The target is Aegerolysin, from Pseudomonadota.

Target sequence: MNSKIDKDFSDEEKTLRAYAQWIEITVFVVNGDFEIKGAHLDWGKFHEPGNKNKEIYASQINGTIIKDEDSYTIASCGRENASSGTEGRFSLYDGDTEVFKYYWDCPWSGSNSDRLDVKDKEKYAVNKKGGGSTSGASGNIFITVVKKY

Starting minibinder sequence: QDPEFLFFIEDELKKNPESFSLEVLKYTLRAAKRGKRRYGGYYPKRFKALEELAERLIKEKEKKQQ

Co-folded model of the target and the binder:
Amino acid sequence: MNSKIDKDFSDEEKTLRAYAQWIEITVFVVNGDFEIKGAHLDWGKFHEPGNKNKEIYASQINGTIIKDEDSYTIASCGRENASSGTEGRFSLYDGDTEVFKYYWDCPWSGSNSDRLDVKDKEKYAVNKKGGGSTSGASGNIFITVVKKY
Amino acid sequence: QDPEFLFFIEDELKKNPESFSLEVLKYTLRAAKRGKRRYGGYYPKRFKALEELAERLIKEKEKKQQ
């Protein structure tokens, strides 16, 4: 089996590998309306879920209200024509109260990682499924928030 | 909704049932009934158990709020 040397990658080959470094985070909320704030990328691009060629920006994500019993999906991948994965973060807010911060790193080279930091476990039950893959795409992440009271 | 989310809620309810408002308990009951209809072939006992748990806790909380 032959592998390509990184420095010999064409732009199209770089895009194939960059797009293979992806994450989709679906946030579902119960018993309240929540707002996405602080969405930011250190690497890669945000895009429309299901369409890596349709770039969107943090300003289109920040301020999104997830209505009670509804969901919203944040999607990101490496940037085309570059040795790029995706690395970023966002927070979920209940009014002025930060509920959680989520961070991910799906690098072009190296191991994947993520971290979910829940700010008030007494008031919010927060569950995360996914994010355990250390290689390949970070994949589909599901975060569920229940405002307990 | 993902069945694993409802199982997470069940576990949280078992740990600290008093921390959940009546509104969330009622949501849990509705979700358990939906789960039985949609996933009953794969999880027949789990969703039934969750339904019964939610019904009991709702009854207990409504009694305390009288």

All structures and outcomes here are computed predictions rather than measurements, so real binding may differ.

## Mutant 1: Q1->K, S19->Y

The Q1->K, S19->Y mutant is predicted to bind less strongly than the starting design, which remains the running best. Both positions sit in binder loops, where Q1 rests against target F28 and S19 forms a hydrogen bond with target K148. The mutant cannot be placed reliably on the target, so its contacts offer no explanation.

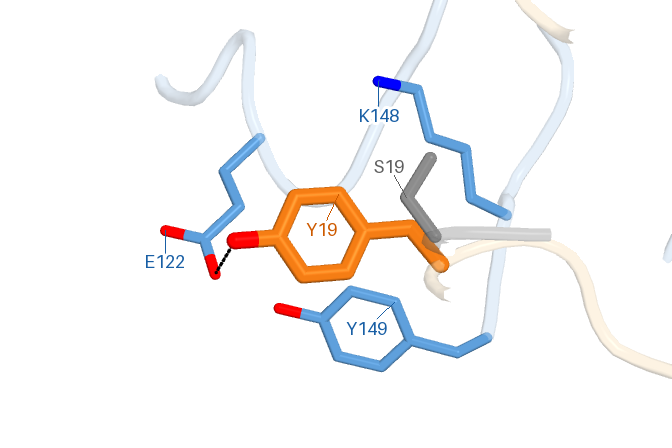
Binder S19->Y near target E122, K148 and Y149, with the old side chain gray, the new one orange and target residues blue. Only one of the repeated predictions is pictured each time, with dashes for its possible hydrogen bonds; the description keeps to bonds found in a majority of the models.

## Mutant 2: Q1->H, D2->N, R30->E

For Q1->H, D2->N and R30->E together, the predicted verdict is an impaired binder. Beforehand, binder Q1 touches target F28, while binder D2 and R30 form salt bridges with target K129 and E69, respectively. The new arrangement is uncertain, but neutralizing one charge and reversing the other plausibly disrupts both pairings.

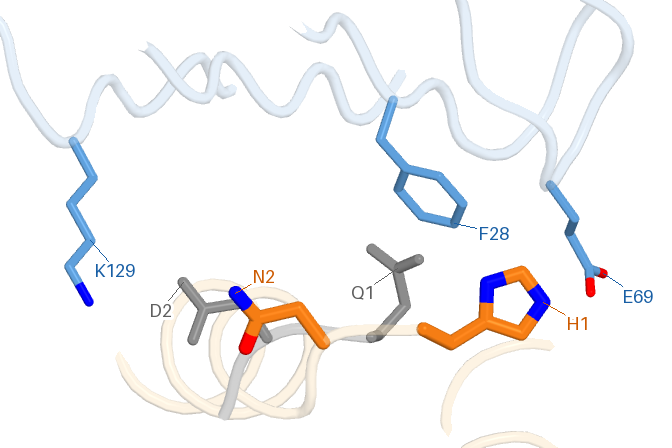
Binder Q1->H and D2->N, with target F28, E69 and K129.

## Mutant 3: E12->I, R30->M

As a result of E12->I and R30->M, much of the predicted affinity is lost. Binder E12, in helix 1, only grazes target A125, whereas R30, in helix 2, pairs with target E69. Methionine cannot make that salt bridge, which may contribute, though no dependable bound structure emerges to confirm it.

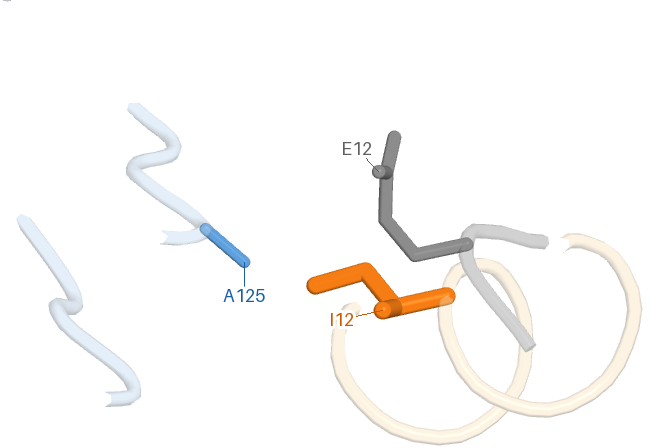
Binder E12->I beside target A125.

## Mutant 4: E23->P

With E23->P in place, the binder is expected to outbind the running best, and the replacement is carried forward. Glutamate and proline both just brush target N31, so the contacts do not explain the gain. Proline often suits the start of a helix, and it may steady this end of helix 2.

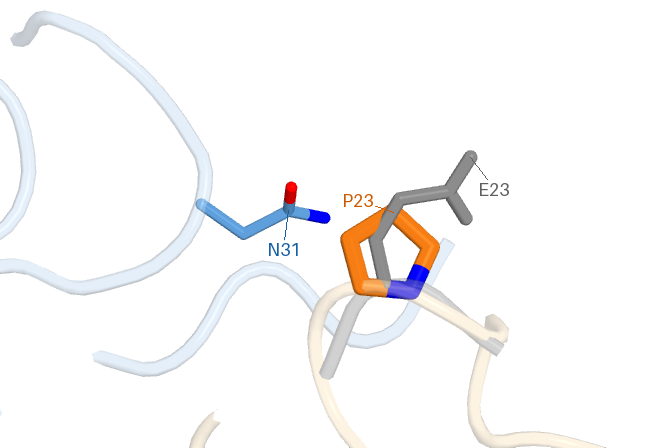
Binder E23->P beside target N31.

## Mutant 5: F8->D, V24->F

The F8->D, V24->F mutant is predicted to bind far less strongly. In the running best, binder F8 lies across target A125, V126 and N127, and binder V24 nestles against target N31, V146 and K148. The mutant has no trustworthy placement. Aspartate puts a charge where a broad nonpolar ring sat, and phenylalanine may be too large for valine's space, so either could be responsible.

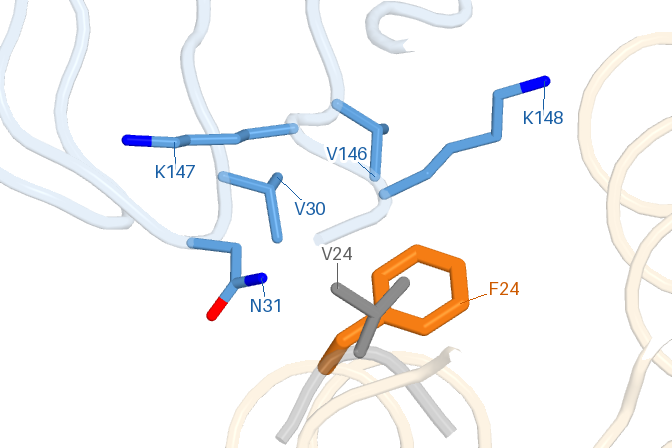
Binder V24->F among target V30, N31, V146, K147 and K148.

## Mutant 6: E4->W, R30->H

The computed verdict on E4->W with R30->H is a weaker binder. In the running best, binder E4 makes only glancing contact with target K129, while binder R30 bridges to target E69. Neither new side chain keeps a consistent hold on the target. Histidine is shorter than arginine and mostly neutral, making the lost salt bridge a reasonable suspect.

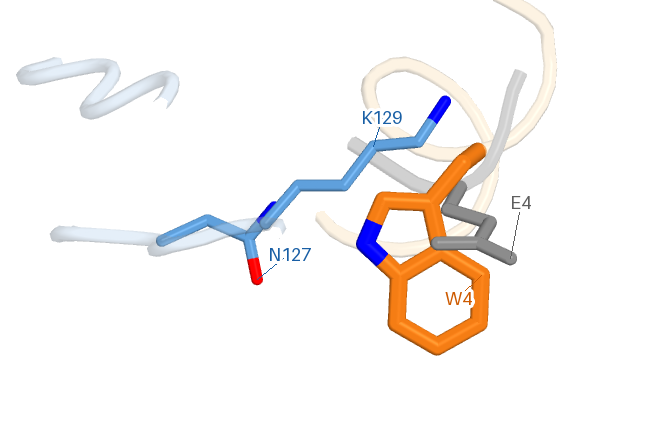
Binder E4->W near target N127 and K129.

## Mutant 7: I9->N

The replacement I9->N costs predicted affinity. Asparagine still meets target V146, as isoleucine does, but its neighbors in helix 1 suffer: binder F5 loses target V146, and binder F8 loses target A125 and V126. A polar amide is a poor partner for valine, and the isoleucine probably helps seat this whole face of the helix.

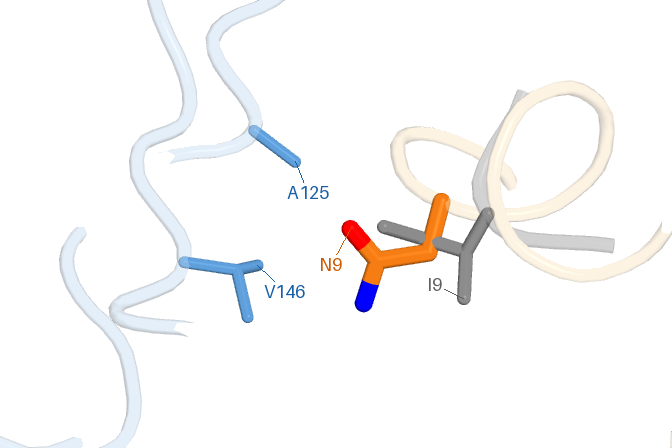
Binder I9->N with target A125 and V146.

## Mutant 8: F8->V

With F8->V in place, the binder is expected to underperform the running best. The phenylalanine spans target strand residues A125, V126 and N127, while valine scarcely reaches N127. Being hydrophobic is apparently not enough here, as the side chain also seems to need reach and surface area.

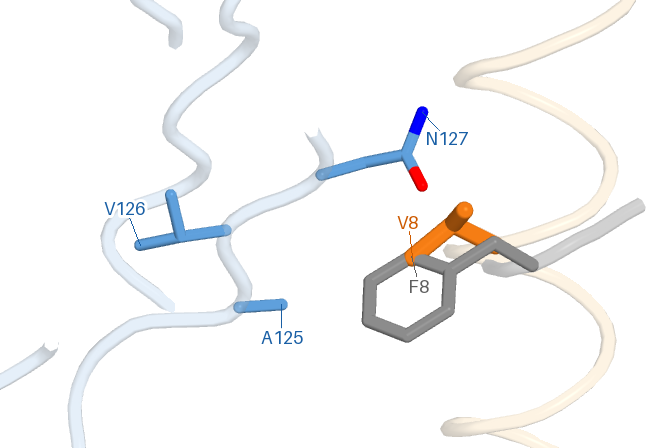
Binder F8->V facing target A125, V126 and N127.

## Mutant 9: F5->Y, Y27->F

The F5->Y, Y27->F mutant is predicted to bind far more strongly and becomes the running best. In helix 1, binder position 5 keeps target T144 but trades N127 and V146 for F28. In helix 2, binder position 27 keeps target V30 and E69 and also picks up F28. Binder S19 regains its hydrogen bond to target K148.

Rings from both helices now meet the same target phenylalanine, which may make a snugger aromatic cluster. Because one hydroxyl is added as the other is removed, neither replacement can take the credit alone.

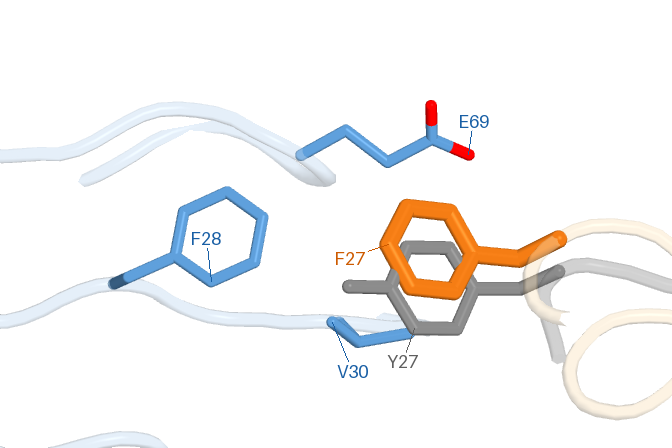
Binder Y27->F with target F28, V30 and E69.

## Mutant 10: Y5->F, F47->L

For Y5->F with F47->L, the prediction is a greatly impaired binder. Binder position 5 keeps target T144 but shifts from F28 back to V146. Elsewhere, binder Q1 gains target F28 and binder E12 bridges to target K148, while binder E4 loses its packing against target K129 and binder S19 its hydrogen bond.

This fits a preference for tyrosine at position 5. However, binder position 47, in helix 3, could matter through the fold, even though neither residue there consistently touches the target.

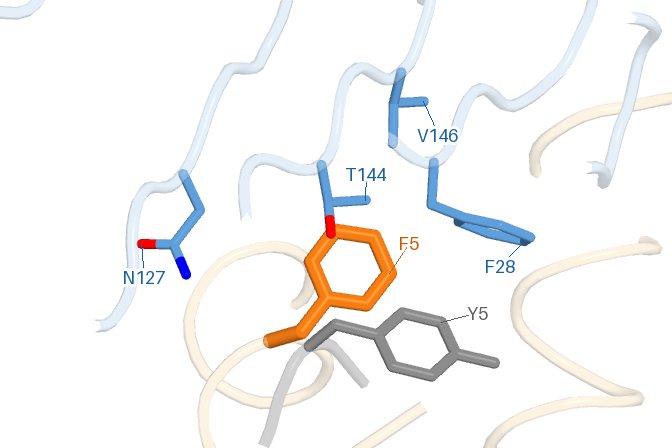
Binder Y5->F with target F28, N127, T144 and V146.

## Mutant 11: G35->A

As a result of G35->A, predicted affinity is essentially neither gained nor lost, and the running best keeps its glycine. This helix 2 position makes no lasting target contact in either form, and the binder seems to have room for the extra methyl group.

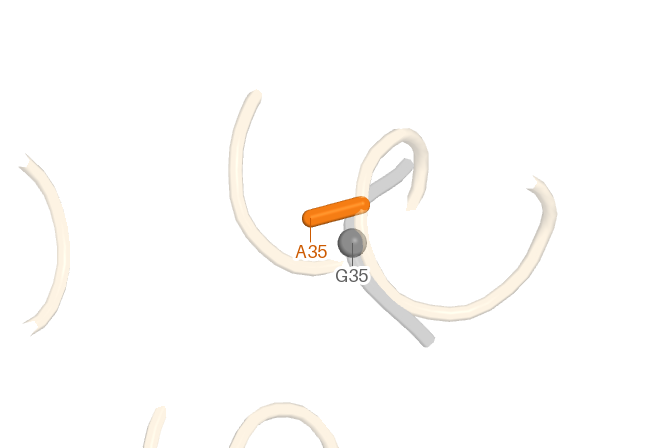
Binder G35->A, with no target residue close enough to draw.

## Mutant 12: E4->Q, F27->M

Carrying E4->Q and F27->M, the binder is expected to fall far short of the running best. Binder Q4 gives up the salt bridge to target K129, and binder M27 meets target N31 in place of F28, V30 and E69.

The changes spread. Binder Y5 and I9 move onto target V30 and binder F8 reaches target V146, while binder D2 loses its salt bridge, Y5 its contact with target T144, and S19 its hydrogen bond. A flexible methionine may fail to hold the binder in register as the ring does, though its effect is not isolated.

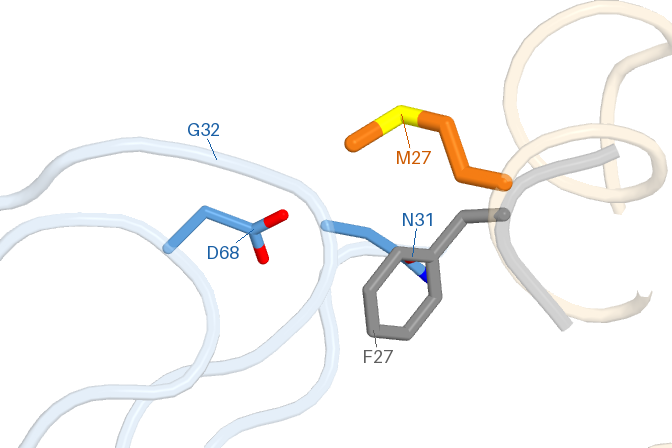
Binder F27->M near target N31, G32 and D68, with the old binder overlaid on the new pose.

## Mutant 13: F20->H, F27->Y, R30->K

The mutant combining F20->H, F27->Y and R30->K is predicted to bind less strongly. Each position keeps its target partners: K148 for binder H20; F28, V30 and E69 for binder Y27; and the E69 salt bridge for binder K30. Binder F8 gains target T144, and binder S19 loses its hydrogen bond. Such similar contacts do not reveal which replacement is costly.

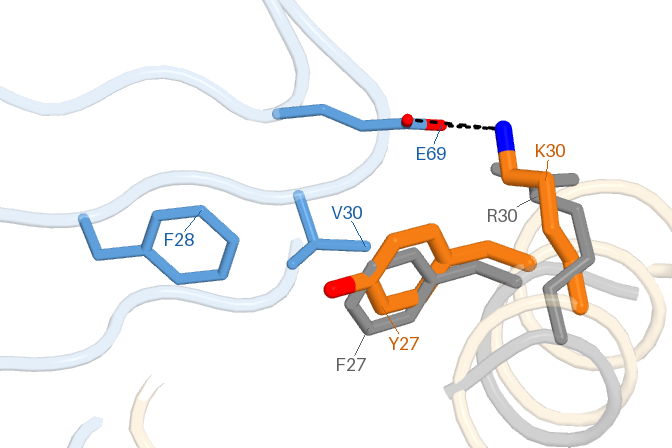
Binder F27->Y and R30->K with target F28, V30 and E69.

## Mutant 14: E55->K

The computed verdict on E55->K is a roughly equivalent binder, so the running best stands. Neither side chain at this helix 3 position engages the target consistently, which probably explains why even a charge reversal is tolerated.

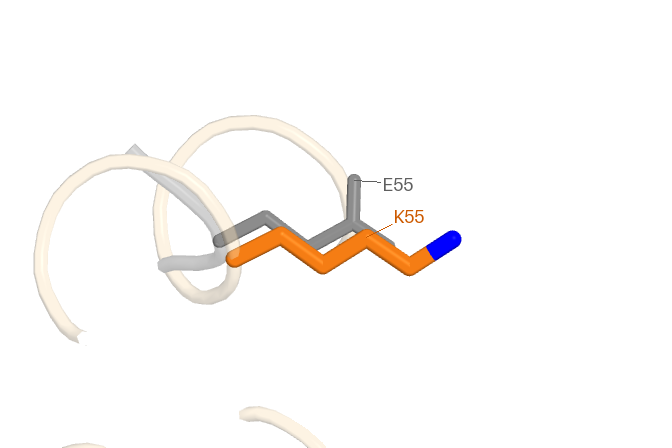
Binder E55->K, with no target residue near enough to show.

## Mutant 15: E12->I, F20->D

Together, E12->I and F20->D bring a large loss of predicted affinity. Binder I12 actually makes fuller contact than the glutamate, settling against target A125 and V146. In the binder's loop, however, D20 only skims target K148, where F20 lay against it, and neighboring S21 loses target Y149. Aspartate might seem a natural partner for lysine, but this lysine appears to favor a ring along its hydrocarbon stem.

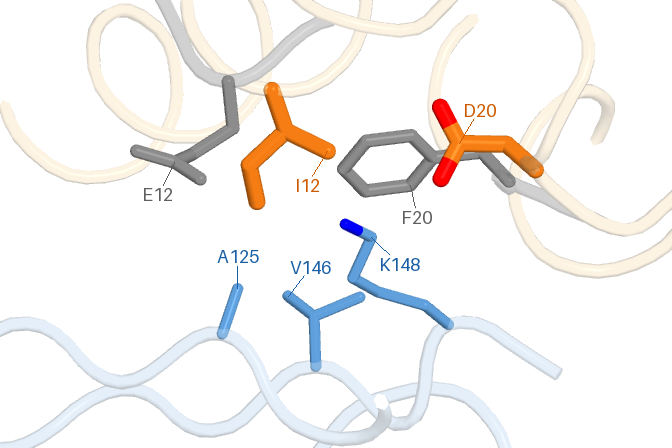
Binder E12->I and F20->D with target A125, V146 and K148.

## Mutant 16: F20->Q

With F20->Q alone, the binder is expected to trail the running best by a wide margin. Glutamine hardly contacts target K148. Binder S21 again loses target Y149 and binder S19 its hydrogen bond, although binder F8 gains target T144. This isolates position 20 and suggests that its ring both covers the lysine and positions the surrounding loop.

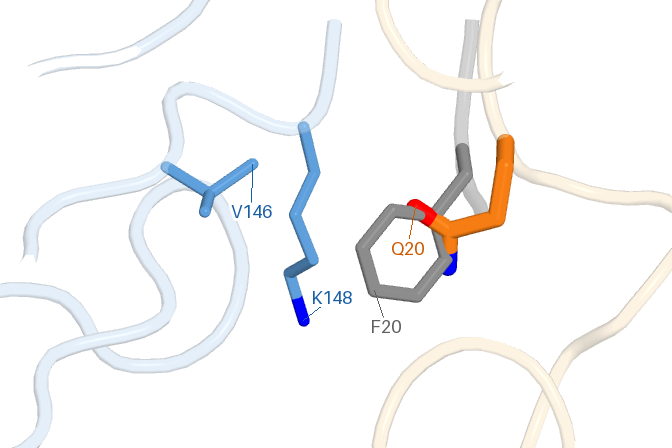
Binder F20->Q near target V146 and K148.

## Mutant 17: E4->G

The E4->G mutant is predicted to bind about as strongly as the running best and is not kept. Binder E4 leans on target K129 and forms a salt bridge with it, while glycine does neither. That bridge seems dispensable, perhaps because binder D2 pairs with the same lysine. It also hints that the accompanying replacements mattered more in mutants 6 and 12.

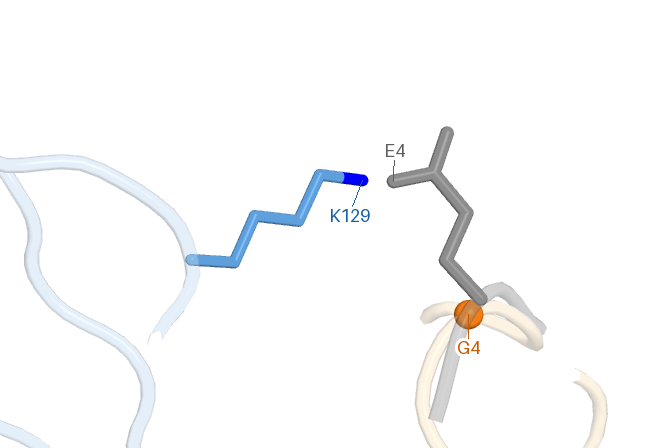
Binder E4->G beside target K129.

## Mutant 18: S19->A, A32->S, R37->K

For S19->A, A32->S and R37->K, the predicted verdict is an improved binder, and all three are carried forward. Binder A19 loses serine's hydrogen bond to target K148 and only lightly touches K148 and Y149. Binder positions 32 and 37, in helix 2, have no stable target contact before or after. The contacts do not account for the gain, but they suggest that the hydrogen bond is unnecessary.

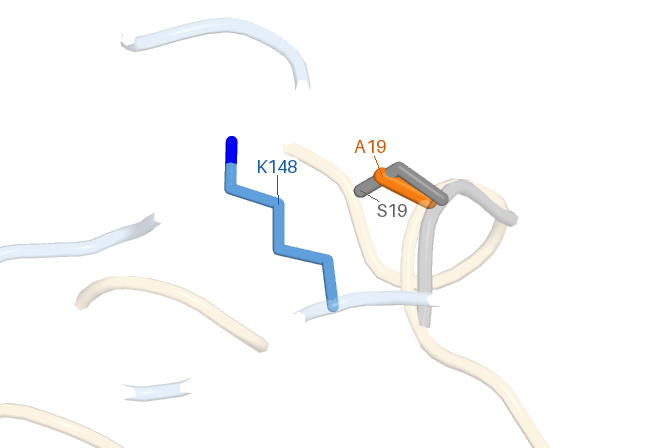
Binder S19->A beside target K148.

## What the target wants

The overall best is mutant 18, which carries F5->Y, S19->A, E23->P, Y27->F, A32->S and R37->K. It has a confidently modelled interface and is predicted to bind far better than the starting design.

Final sequence: QDPEYLFFIEDELKKNPEAFSLPVLKFTLRASKRGKKRYGGYYPKRFKALEELAERLIKEKEKKQQ

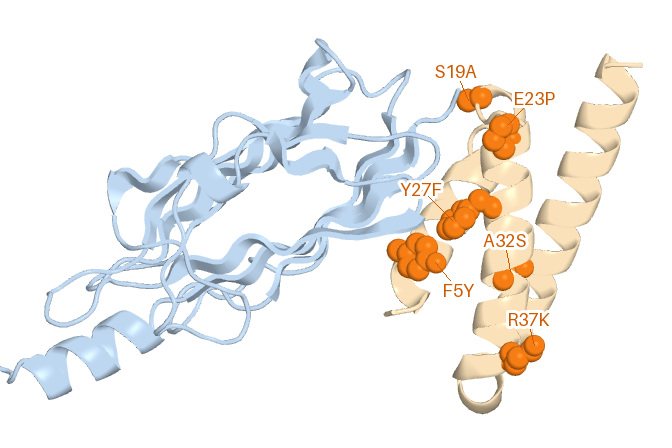
The whole final complex, with the target pale blue, the binder pale orange and side chains that differ from the start as orange spheres.

The predictions favor an aromatic, largely nonpolar face against the target's strands. Binder Y5 and F27 do best as a pair around target F28, also reaching target T144 and V30, respectively. Binder position 8 favors a large ring over target A125 to N127, and position 9 a hydrophobic side chain against target V146. Compact binder V24 also meets V146, though it is never varied alone.

In the binder's loop, the predictions favor phenylalanine at position 20 against target K148, with binder S21 making a backbone hydrogen bond to that lysine and proline nearby at position 23. Arginine at binder position 30, opposite target E69, looks worth keeping: every mutant replacing it fares worse, although each carries other replacements too. Binder positions 4, 19, 35 and 55 appear more forgiving.

On this computed evidence, the things to avoid are polar side chains at binder positions 9 and 20, a small one at 8 and, less certainly, losing the ring at 27 or the positive charge at 30.